Designing a minibinder against the RelE/StbE replicon stabilization toxin

The surface that the binder covered on the RelE/StbE replicon stabilization toxin lay near the start of the toxin's chain, across a strand and the helices that followed it. The strand offered backbone groups for hydrogen bonding, while the helices presented hydrophobic side chains among charged, mostly basic ones.

The target sequence: MAWTVTYHPKVKEDLDSIGRAEARRILKVIEERIVNGSPDQAGKPLSGNLSGCRRIRTGANRIIYKIENEKIEVLVLAVGLRRNKLVYNAAGKRI

The starting binder, 68 residues long: MTPAEQFLALGKKYREALVREDPAESRRAKQYVKDFGAKNGFPESTVVIRAAIAQDFAEDFIERRKRQ

Here is the predicted structure of the unmutated complex.
């Protein structure tokens, strides 16, 4: 079963800022682990102000997402570096 | 089929057209993705990213095929 993925408007900027090679790797992981995978089982559930979100690690990058109420839709909230909580802070501003 | 499922299917058709290296089919399929996204209220960022995913997938697939 394939999941429908949408992206927060600022995720385009996130992808641009990490560079094309890293963005391609991130998009490939999204295809494999979310679109064609099991996003409700993949990644780690988050807590606190990001409760209801999950994250997938890929190298130095994180993909922060949440499963929408329709159960087959996923909203990607942020992608980017874990360093200094950059990606988590970005996701927090977008929820 | 729901609009979300239709949107996914259109993206897959675009990817398949790119893999077949058919420029006319690829242009049509890309336009269908853009038109569908706009009419059904999908954000432009989602439309742009979906097109980029199809392009990146097809580029990788074609490169691997040429190396075999």
């Amino acid at each position: 079963m394939a999941w429908t993925v949408t992206y927060h408007p600022k995720v385009k900027e996130d992808l641009d800022s990490i560079g094309r090679a890293e963005a391609r790797r991130i998009l490939k992981v999204i295809e494999e682990r979310i679109v064609n995978g099991s996003p409700d089982q993949a990644g780690k559930p988050l807590s606190g102000n990001l409760s209801g979100c999950r994250r997938i690690r890929t190298g130095a990058n994180r993909i922060i997402y949440k499963i929408e109420n329709e159960k087959i839709e996923v909203l990607v909230l942020a992608v980017g570096l874990r360093r200094n909580k950059l990606v988590y802070n970005a996701a927090g501003k977008r929820i | 089929m729901t609009p979300a499922e239709q949107f996914l299917a259109l993206g897959k058709k675009y990817r398949e057209a790119l893999v077949r290296e058919d420029p006319a089919e690829s242009r049509r399929a890309k336009q269908y993705v853009k038109d569908f996204g706009a009419k059904n209220g999908f954000p432009e960022s989602t439309v742009v990213i979906r097109a980029a995913i199809a392009q990146d997938f097809a580029e990788d697939f074609i490169e691997r095929r040429k190396r075999q």

All structures and binding effects here were computed, not measured, and may be mistaken. The binder made most of its contacts through its third helix, with some help from its first. At each step a script made substitutions in the template, meaning the best binder so far, and they were carried forward only if the variant outranked it.

Step 1 combined Ala4His, Ser45Val and Asp56Tyr. Binder Ala4 had rested on target Thr4, Ser45 had hydrogen-bonded to the backbone of target Tyr7, and Asp56 had formed a salt bridge with target Arg24. The modelled interaction got weaker, and the binder could not be placed reliably. Losing both the serine hydroxyl and the aspartate charge may have been responsible.

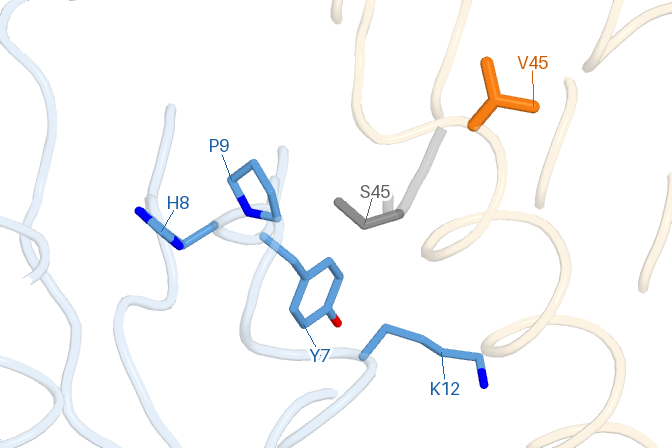
Ser45Val laid onto the template's pose near target Tyr7 and Pro9, with the old side chain gray, the new one orange and target residues blue. Each close-up shows one of several predicted models, with close polar atoms joined by dashes; some don't hold up in repeat predictions, and the text doesn't count them.

Step 2 paired Arg28Glu with Arg50Gln. Binder Arg28, in the second helix, had no lasting target contact, whereas Arg50 had hydrogen-bonded to the backbone of target Val5. The result was a weaker modelled interaction. No dependable arrangement emerged, so the charge reversal and the shorter side chain both remained possible causes.

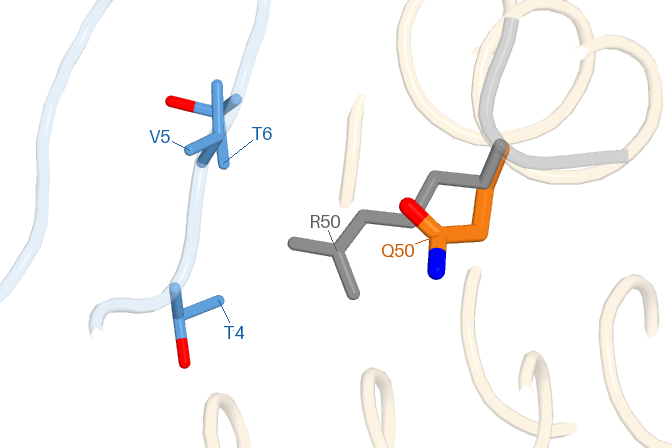
Arg50Gln beside target Thr4, Val5 and Thr6.

Step 3 introduced Glu5Ile, Leu8Trp and Ser45Glu. Binder Glu5 had grazed target Thr4 and Ile72, Leu8 had brushed target Ala2, Trp3 and Val35, and Ser45 had bonded to the target strand. The modelled interaction weakened, leaving the pose uncertain. Tryptophan may have been too bulky, and a charged glutamate cannot donate a hydrogen bond as serine can.

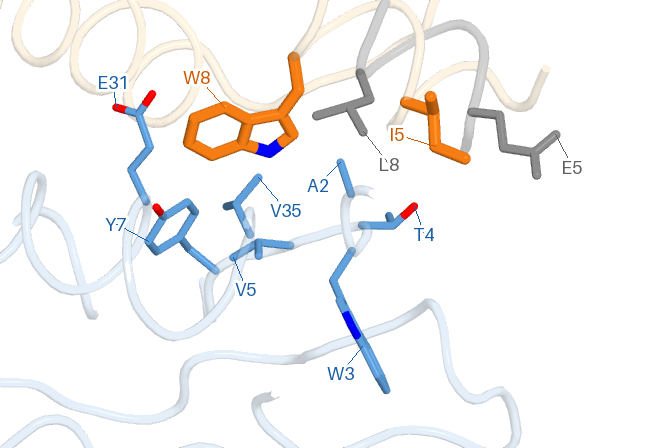
Leu8Trp and Glu5Ile near target Ala2, Trp3, Thr4 and Val35.

In step 4, Ala4Met and Ile53Leu changed residues that had lain against target Thr4 and Leu27, respectively. This gave a weaker modelled interaction and no trustworthy placement. Both positions stayed hydrophobic, which suggested a problem of size or shape.

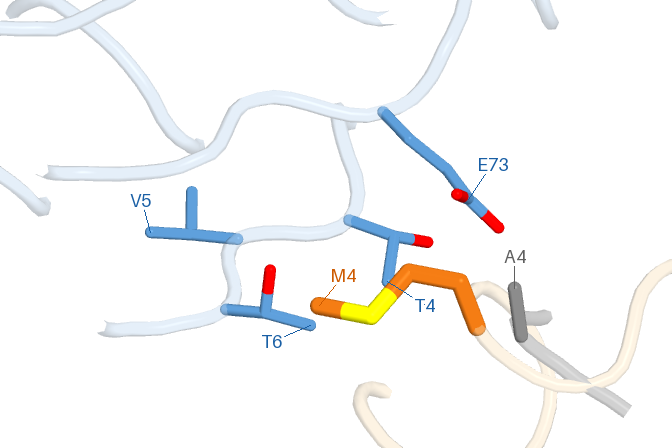
Ala4Met overlaid on the template's pose, near target Thr4 and Thr6.

Step 5 shortened two side chains through Glu5Asp and Thr46Ser. Binder Glu5 had been peripheral, but Thr46 had nestled against target Thr6 and Tyr7 and hydrogen-bonded to the latter's backbone. The modelled interaction lost strength, and the pose was unresolved. Serine keeps the hydroxyl, so threonine's methyl group may have mattered for packing or for orienting that bond.

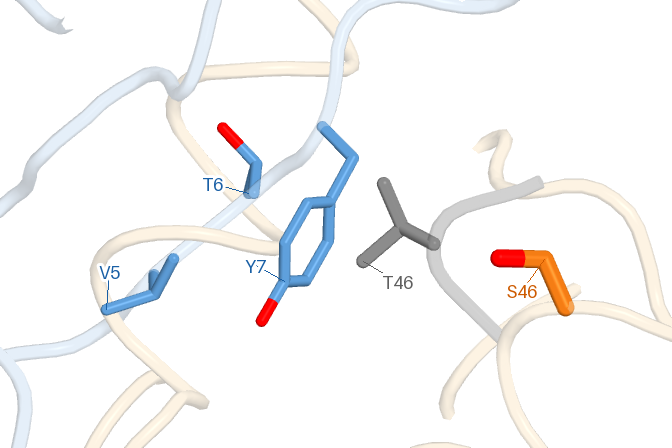
Thr46Ser overlaid on the template's pose, beside target Val5, Thr6 and Tyr7.

Step 6 tried Pro43Met and Asp56Trp. Binder Pro43, in a loop, had only skimmed target Tyr7, while Asp56 had paired with target Arg24. The modelled interaction came out weaker, without a reliable pose. A looser loop or an oversized ring at position 56 could have accounted for this.

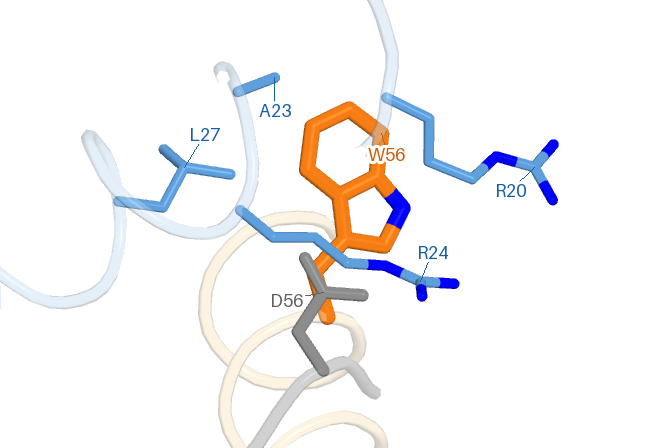
Asp56Trp near target Arg20, Arg24 and Leu27.

Step 7 brought together Leu8Val, Ala51Leu and Phe61Glu. Of these binder residues, Leu8 had lightly touched the target around Val35, and the others had no persistent contact. The modelled interaction got stronger, and the variant became the template.

The binder shifted, bringing its Val8 against target Val35, its Glu5 against target Ala2 and its Phe57 against target Lys28, while its Arg50 formed a salt bridge with target Glu31. Binder Phe42 left target Thr6, and binder Asp56 and Asp60 lost their salt bridges. The new Leu51 and Glu61 made no steady target contact, so any effect of theirs was probably indirect.

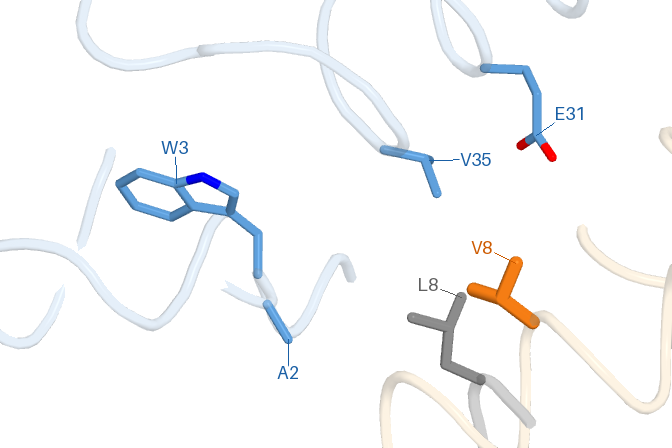
Leu8Val near target Ala2, Trp3 and Val35.

Step 8 made Thr2Lys, Arg50Val and Phe57Ile. Binder Thr2 had grazed target Ala2, Arg50 had paired with target Glu31, and Phe57 had covered target Lys28 and Glu31. The modelled interaction became much weaker, and no credible pose remained. Valine could not keep the salt bridge, and placing two beta-branched residues in the third helix may have destabilized it.

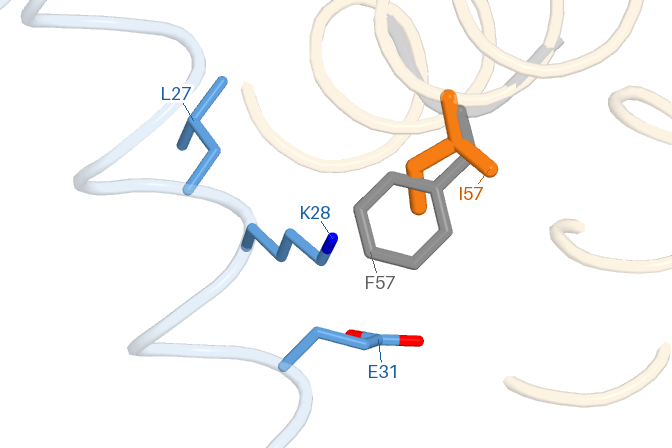
Phe57Ile overlaid on the template's pose, near target Leu27, Lys28 and Glu31.

In step 9, Val8Phe and Glu59Tyr replaced a residue resting on target Val35 and one salt-bridged to target Arg20. A far weaker modelled interaction followed, with the binder's position in doubt. Crowding at position 8 and loss of the charge pair were both plausible reasons.

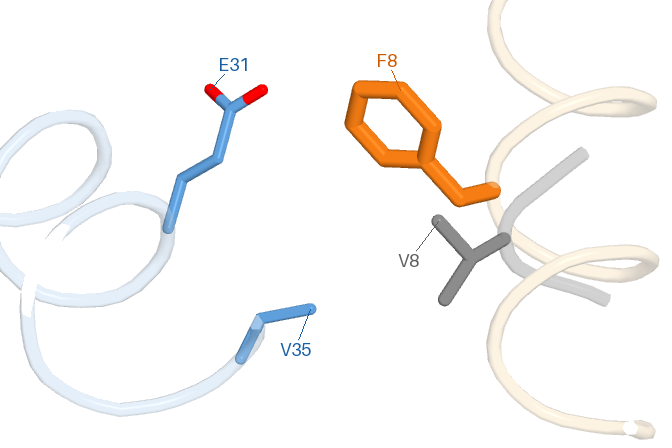
Val8Phe beside target Glu31 and Val35.

Step 10 applied Val8Leu, a return to the starting residue, and Phe57Met. The valine had contacted target Val35, and the phenylalanine target Lys28 and Glu31. The modelled interaction grew much stronger, and both substitutions entered the template.

Binder Leu8 kept the contact with target Val35, while Met57 only brushed target Glu31. Elsewhere, binder Thr2 reached target Met1, Glu5 hydrogen-bonded to the backbone of target Ala2, and Asp56 regained its salt bridge with target Arg24. Leucine's longer reach and methionine's flexibility may together have let both helices settle more closely.

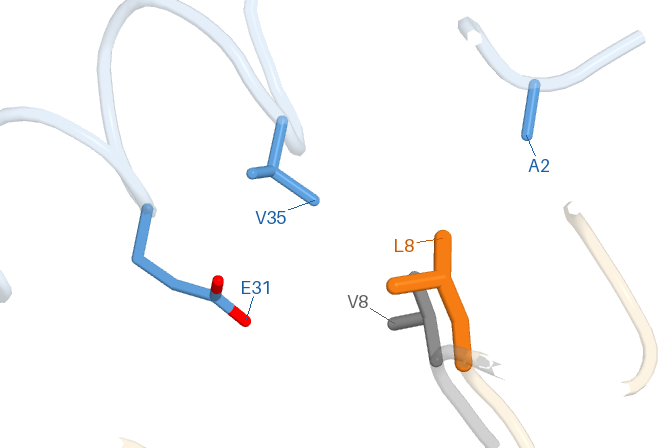
Val8Leu near target Ala2, Glu31 and Val35.

Step 11 tested Ile49Phe and Ala52Trp. Binder Ile49 had sat against target Tyr7 and Leu15, and Ala52 had just reached target Leu27. The modelled interaction weakened sharply. Both rings touched target Lys12, Leu15 and Leu27, and the phenylalanine also met Tyr7 and Val11. However, binder Thr46 stopped packing against target Tyr7, and binder Thr2 and Glu5 lost their recent contacts. The added bulk probably displaced other parts of the interface.

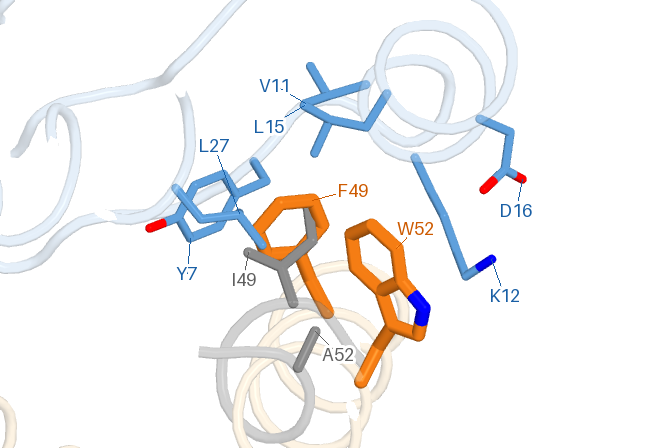
Ile49Phe and Ala52Trp among target Tyr7, Lys12, Leu15 and Leu27.

Step 12 combined Thr46Leu, at the residue bonded to the backbone of target Tyr7, with Met57Tyr, at one lightly touching target Glu31. The modelled interaction was far weaker, and the binder had no convincing placement. Leucine lacks a hydroxyl, making the lost hydrogen bond a likely contributor.

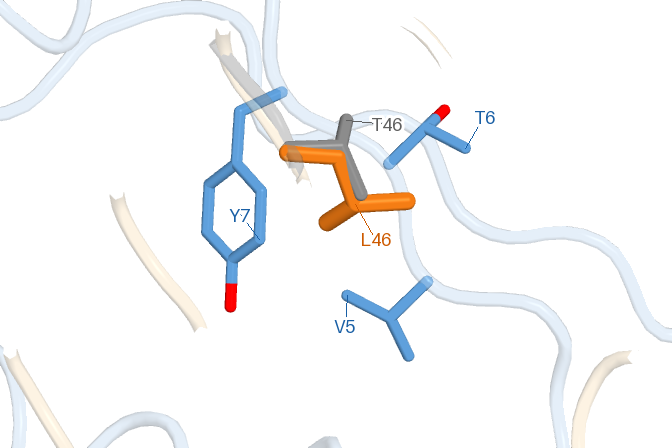
Thr46Leu overlaid on the template's pose, beside target Thr6 and Tyr7.

In step 13, Thr46His and Ile49Met altered two residues that had both leaned on target Tyr7. The strength of the modelled interaction fell steeply, and the pose became unreliable. Histidine can form hydrogen bonds, but perhaps not with threonine's geometry, and methionine may have fitted less snugly than isoleucine.

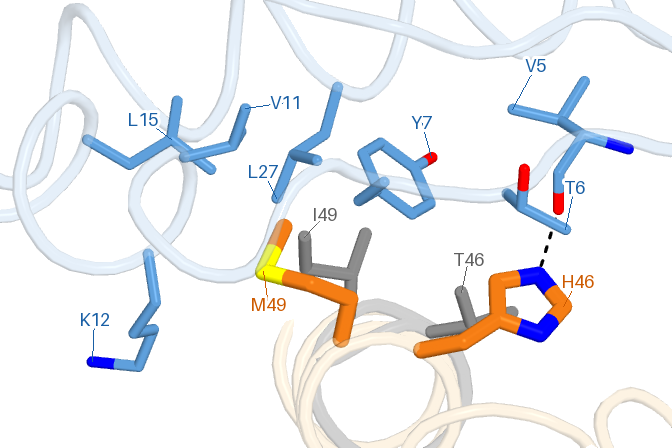
Ile49Met and Thr46His near target Thr6, Tyr7 and Leu15.

Step 14 made Val48Gln and Glu59Tyr. Binder Val48 had rested on target Lys12, and Glu59 had by then bridged target Arg20 and Arg24. The modelled interaction got weaker. The glutamine found no stable partner, and the tyrosine merely lay against target Arg24, apparently a poor exchange for charge pairing.

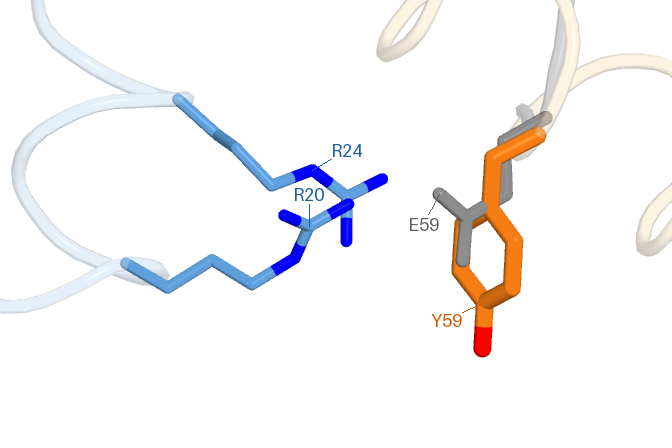
Glu59Tyr beside target Arg20 and Arg24.

Step 15 paired Arg50Gln with Asp56Ala, replacing residues salt-bridged to target Glu31 and Arg24, respectively. The modelled interaction strengthened, and this variant took over as the template.

Binder Gln50 had no lasting contact, but Ala56 fitted against target Arg24 and Leu27. Binder Ala52 also settled on target Leu27, and Met57 on target Lys28 and Glu31, although binder Thr2 and Glu5 lost their hold on the start of the target chain. The small alanine may have let the third helix approach more closely. Since Arg50Gln had also appeared in step 2, the differing outcomes presumably reflected its partner substitution or the template.

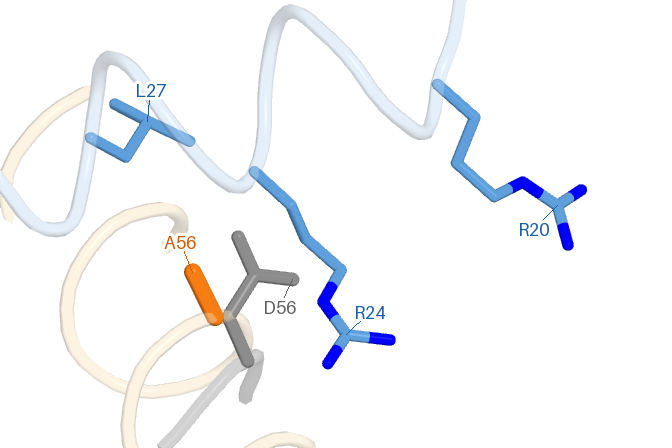
Asp56Ala near target Arg20, Arg24 and Leu27.

Step 16 introduced Leu8Glu and Asp60His. Binder Leu8 had lain on target Val35, and Asp60 was again salt-bridged to target Lys28. The modelled interaction ended up much weaker, with no well-defined pose. Putting a charge against a hydrophobic residue while removing one opposite a lysine probably hurt at both sites.

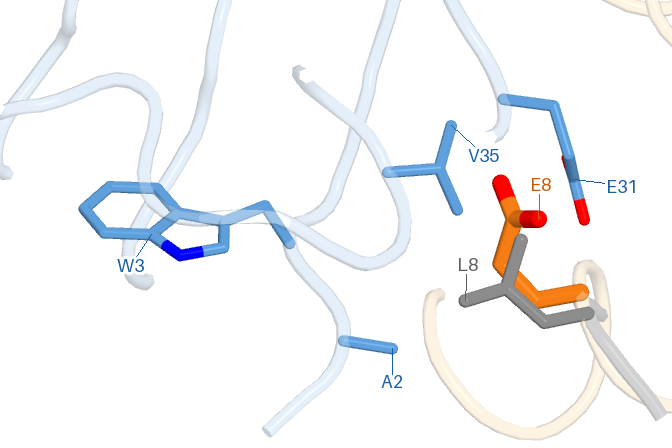
Leu8Glu near target Trp3, Glu31 and Val35.

Step 17 tried Ala56Tyr and Met57Arg. The alanine had touched target Arg24 and Leu27, and the methionine target Lys28 and Glu31. This greatly weakened the modelled interaction. Tyrosine kept alanine's partners, arginine paired with target Glu31, and binder Ser45 met target Pro9, but binder Ala52 and Asp60 parted from target Leu27 and Lys28. The larger side chains may have propped the helix away.

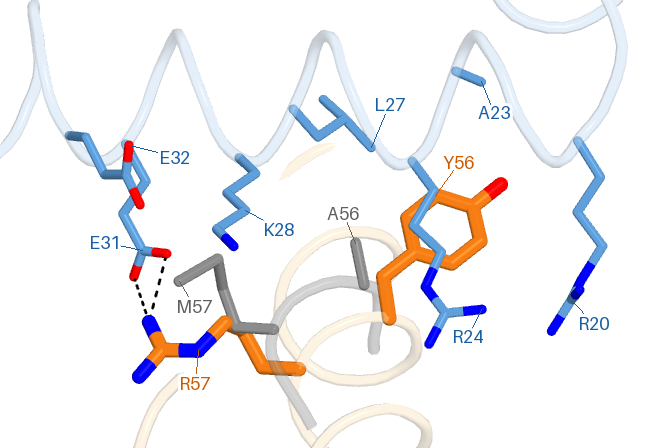
Ala56Tyr and Met57Arg among target Arg24, Leu27, Lys28 and Glu31.

In step 18, Ala56Gly and Glu59Asp trimmed two neighbours of target Arg24, one packed against it and the other salt-bridged. The modelled interaction turned far weaker. Glycine scarcely reached that arginine, aspartate touched it without a salt bridge, and binder Ala52 and Asp60 lost packing contacts. Both replacements seemed too short, and glycine may also have loosened the helix.

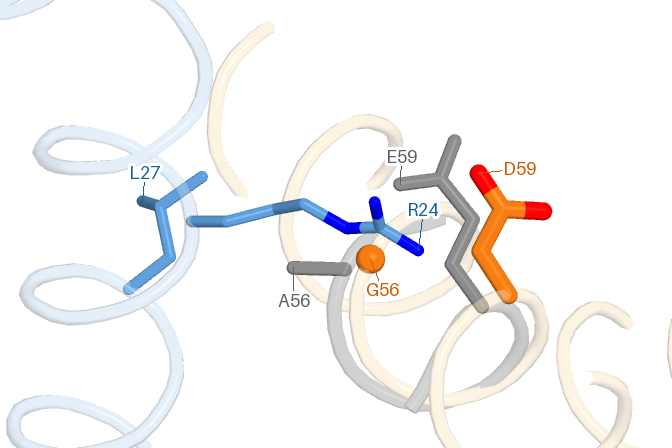
Glu59Asp and Ala56Gly beside target Arg24 and Leu27.

Step 19 combined Glu5Leu and Thr46Met. Binder Glu5 had skimmed target Met1 and Ala2, while Thr46 had still held target Thr6 and Tyr7. The modelled interaction became much weaker, and the binder could not be positioned with confidence. Methionine's side chain could not reproduce threonine's hydrogen bond, which was the likelier cause.

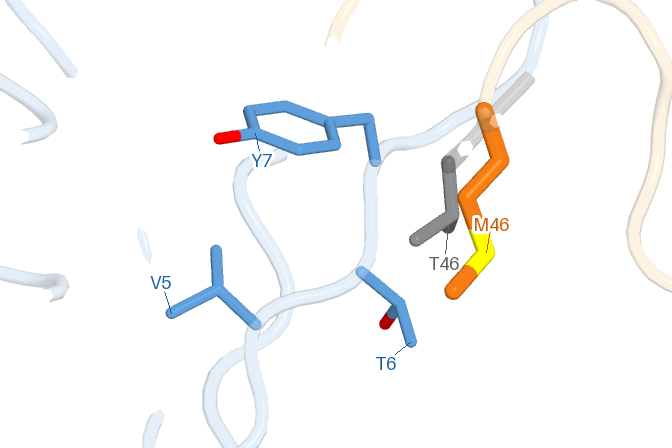
Thr46Met beside target Val5, Thr6 and Tyr7.

The best design overall was the template from step 15, which differed from the start by Arg50Gln, Ala51Leu, Asp56Ala, Phe57Met and Phe61Glu. Its modelled interaction was much stronger than the starting binder's, and its interface was predicted with confidence.

Its sequence: MTPAEQFLALGKKYREALVREDPAESRRAKQYVKDFGAKNGFPESTVVIQLAIAQAMAEDEIERRKRQ

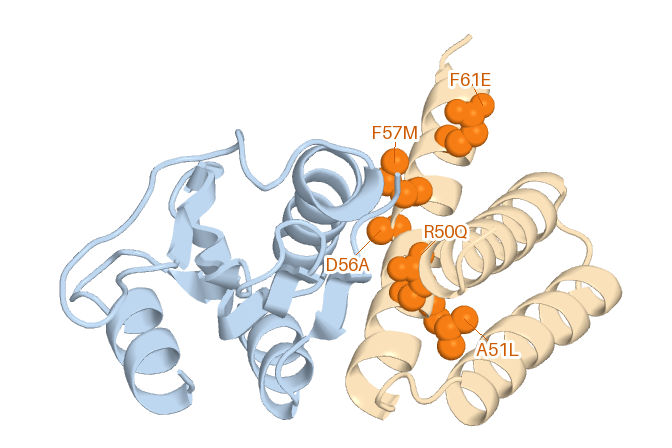
The whole final complex, with the target pale blue, the binder pale orange and side chains that differ from the start as orange spheres.

Because substitutions always came in groups, the preferences of single positions remained inferences. Along the target strand, the predictions favored binder Ser45 and Thr46, whose small hydroxyl side chains suited the backbone of target Tyr7. Every variant that replaced Thr46 lost its reliable pose. They also favored modest hydrophobic side chains on the binder: Ala4 against target Thr4, Leu8 against target Val35, Val48 and Ile49 around target Lys12 and Tyr7, and Ala52, Ile53 and Ala56 around target Leu27, with a flexible Met57 across target Lys28 and Glu31.

At the basic edge, the predictions favored acidic binder residues, with Glu59 and Glu63 facing target Arg24 and Asp60 facing target Lys28, although salt bridges from positions 50 and 56 were dispensable together. They disfavored aromatic bulk at binder positions 8, 49, 52 and 56, a charge at 8, glycine at 56, and removing or shortening the acidic side chains at 59 and 60.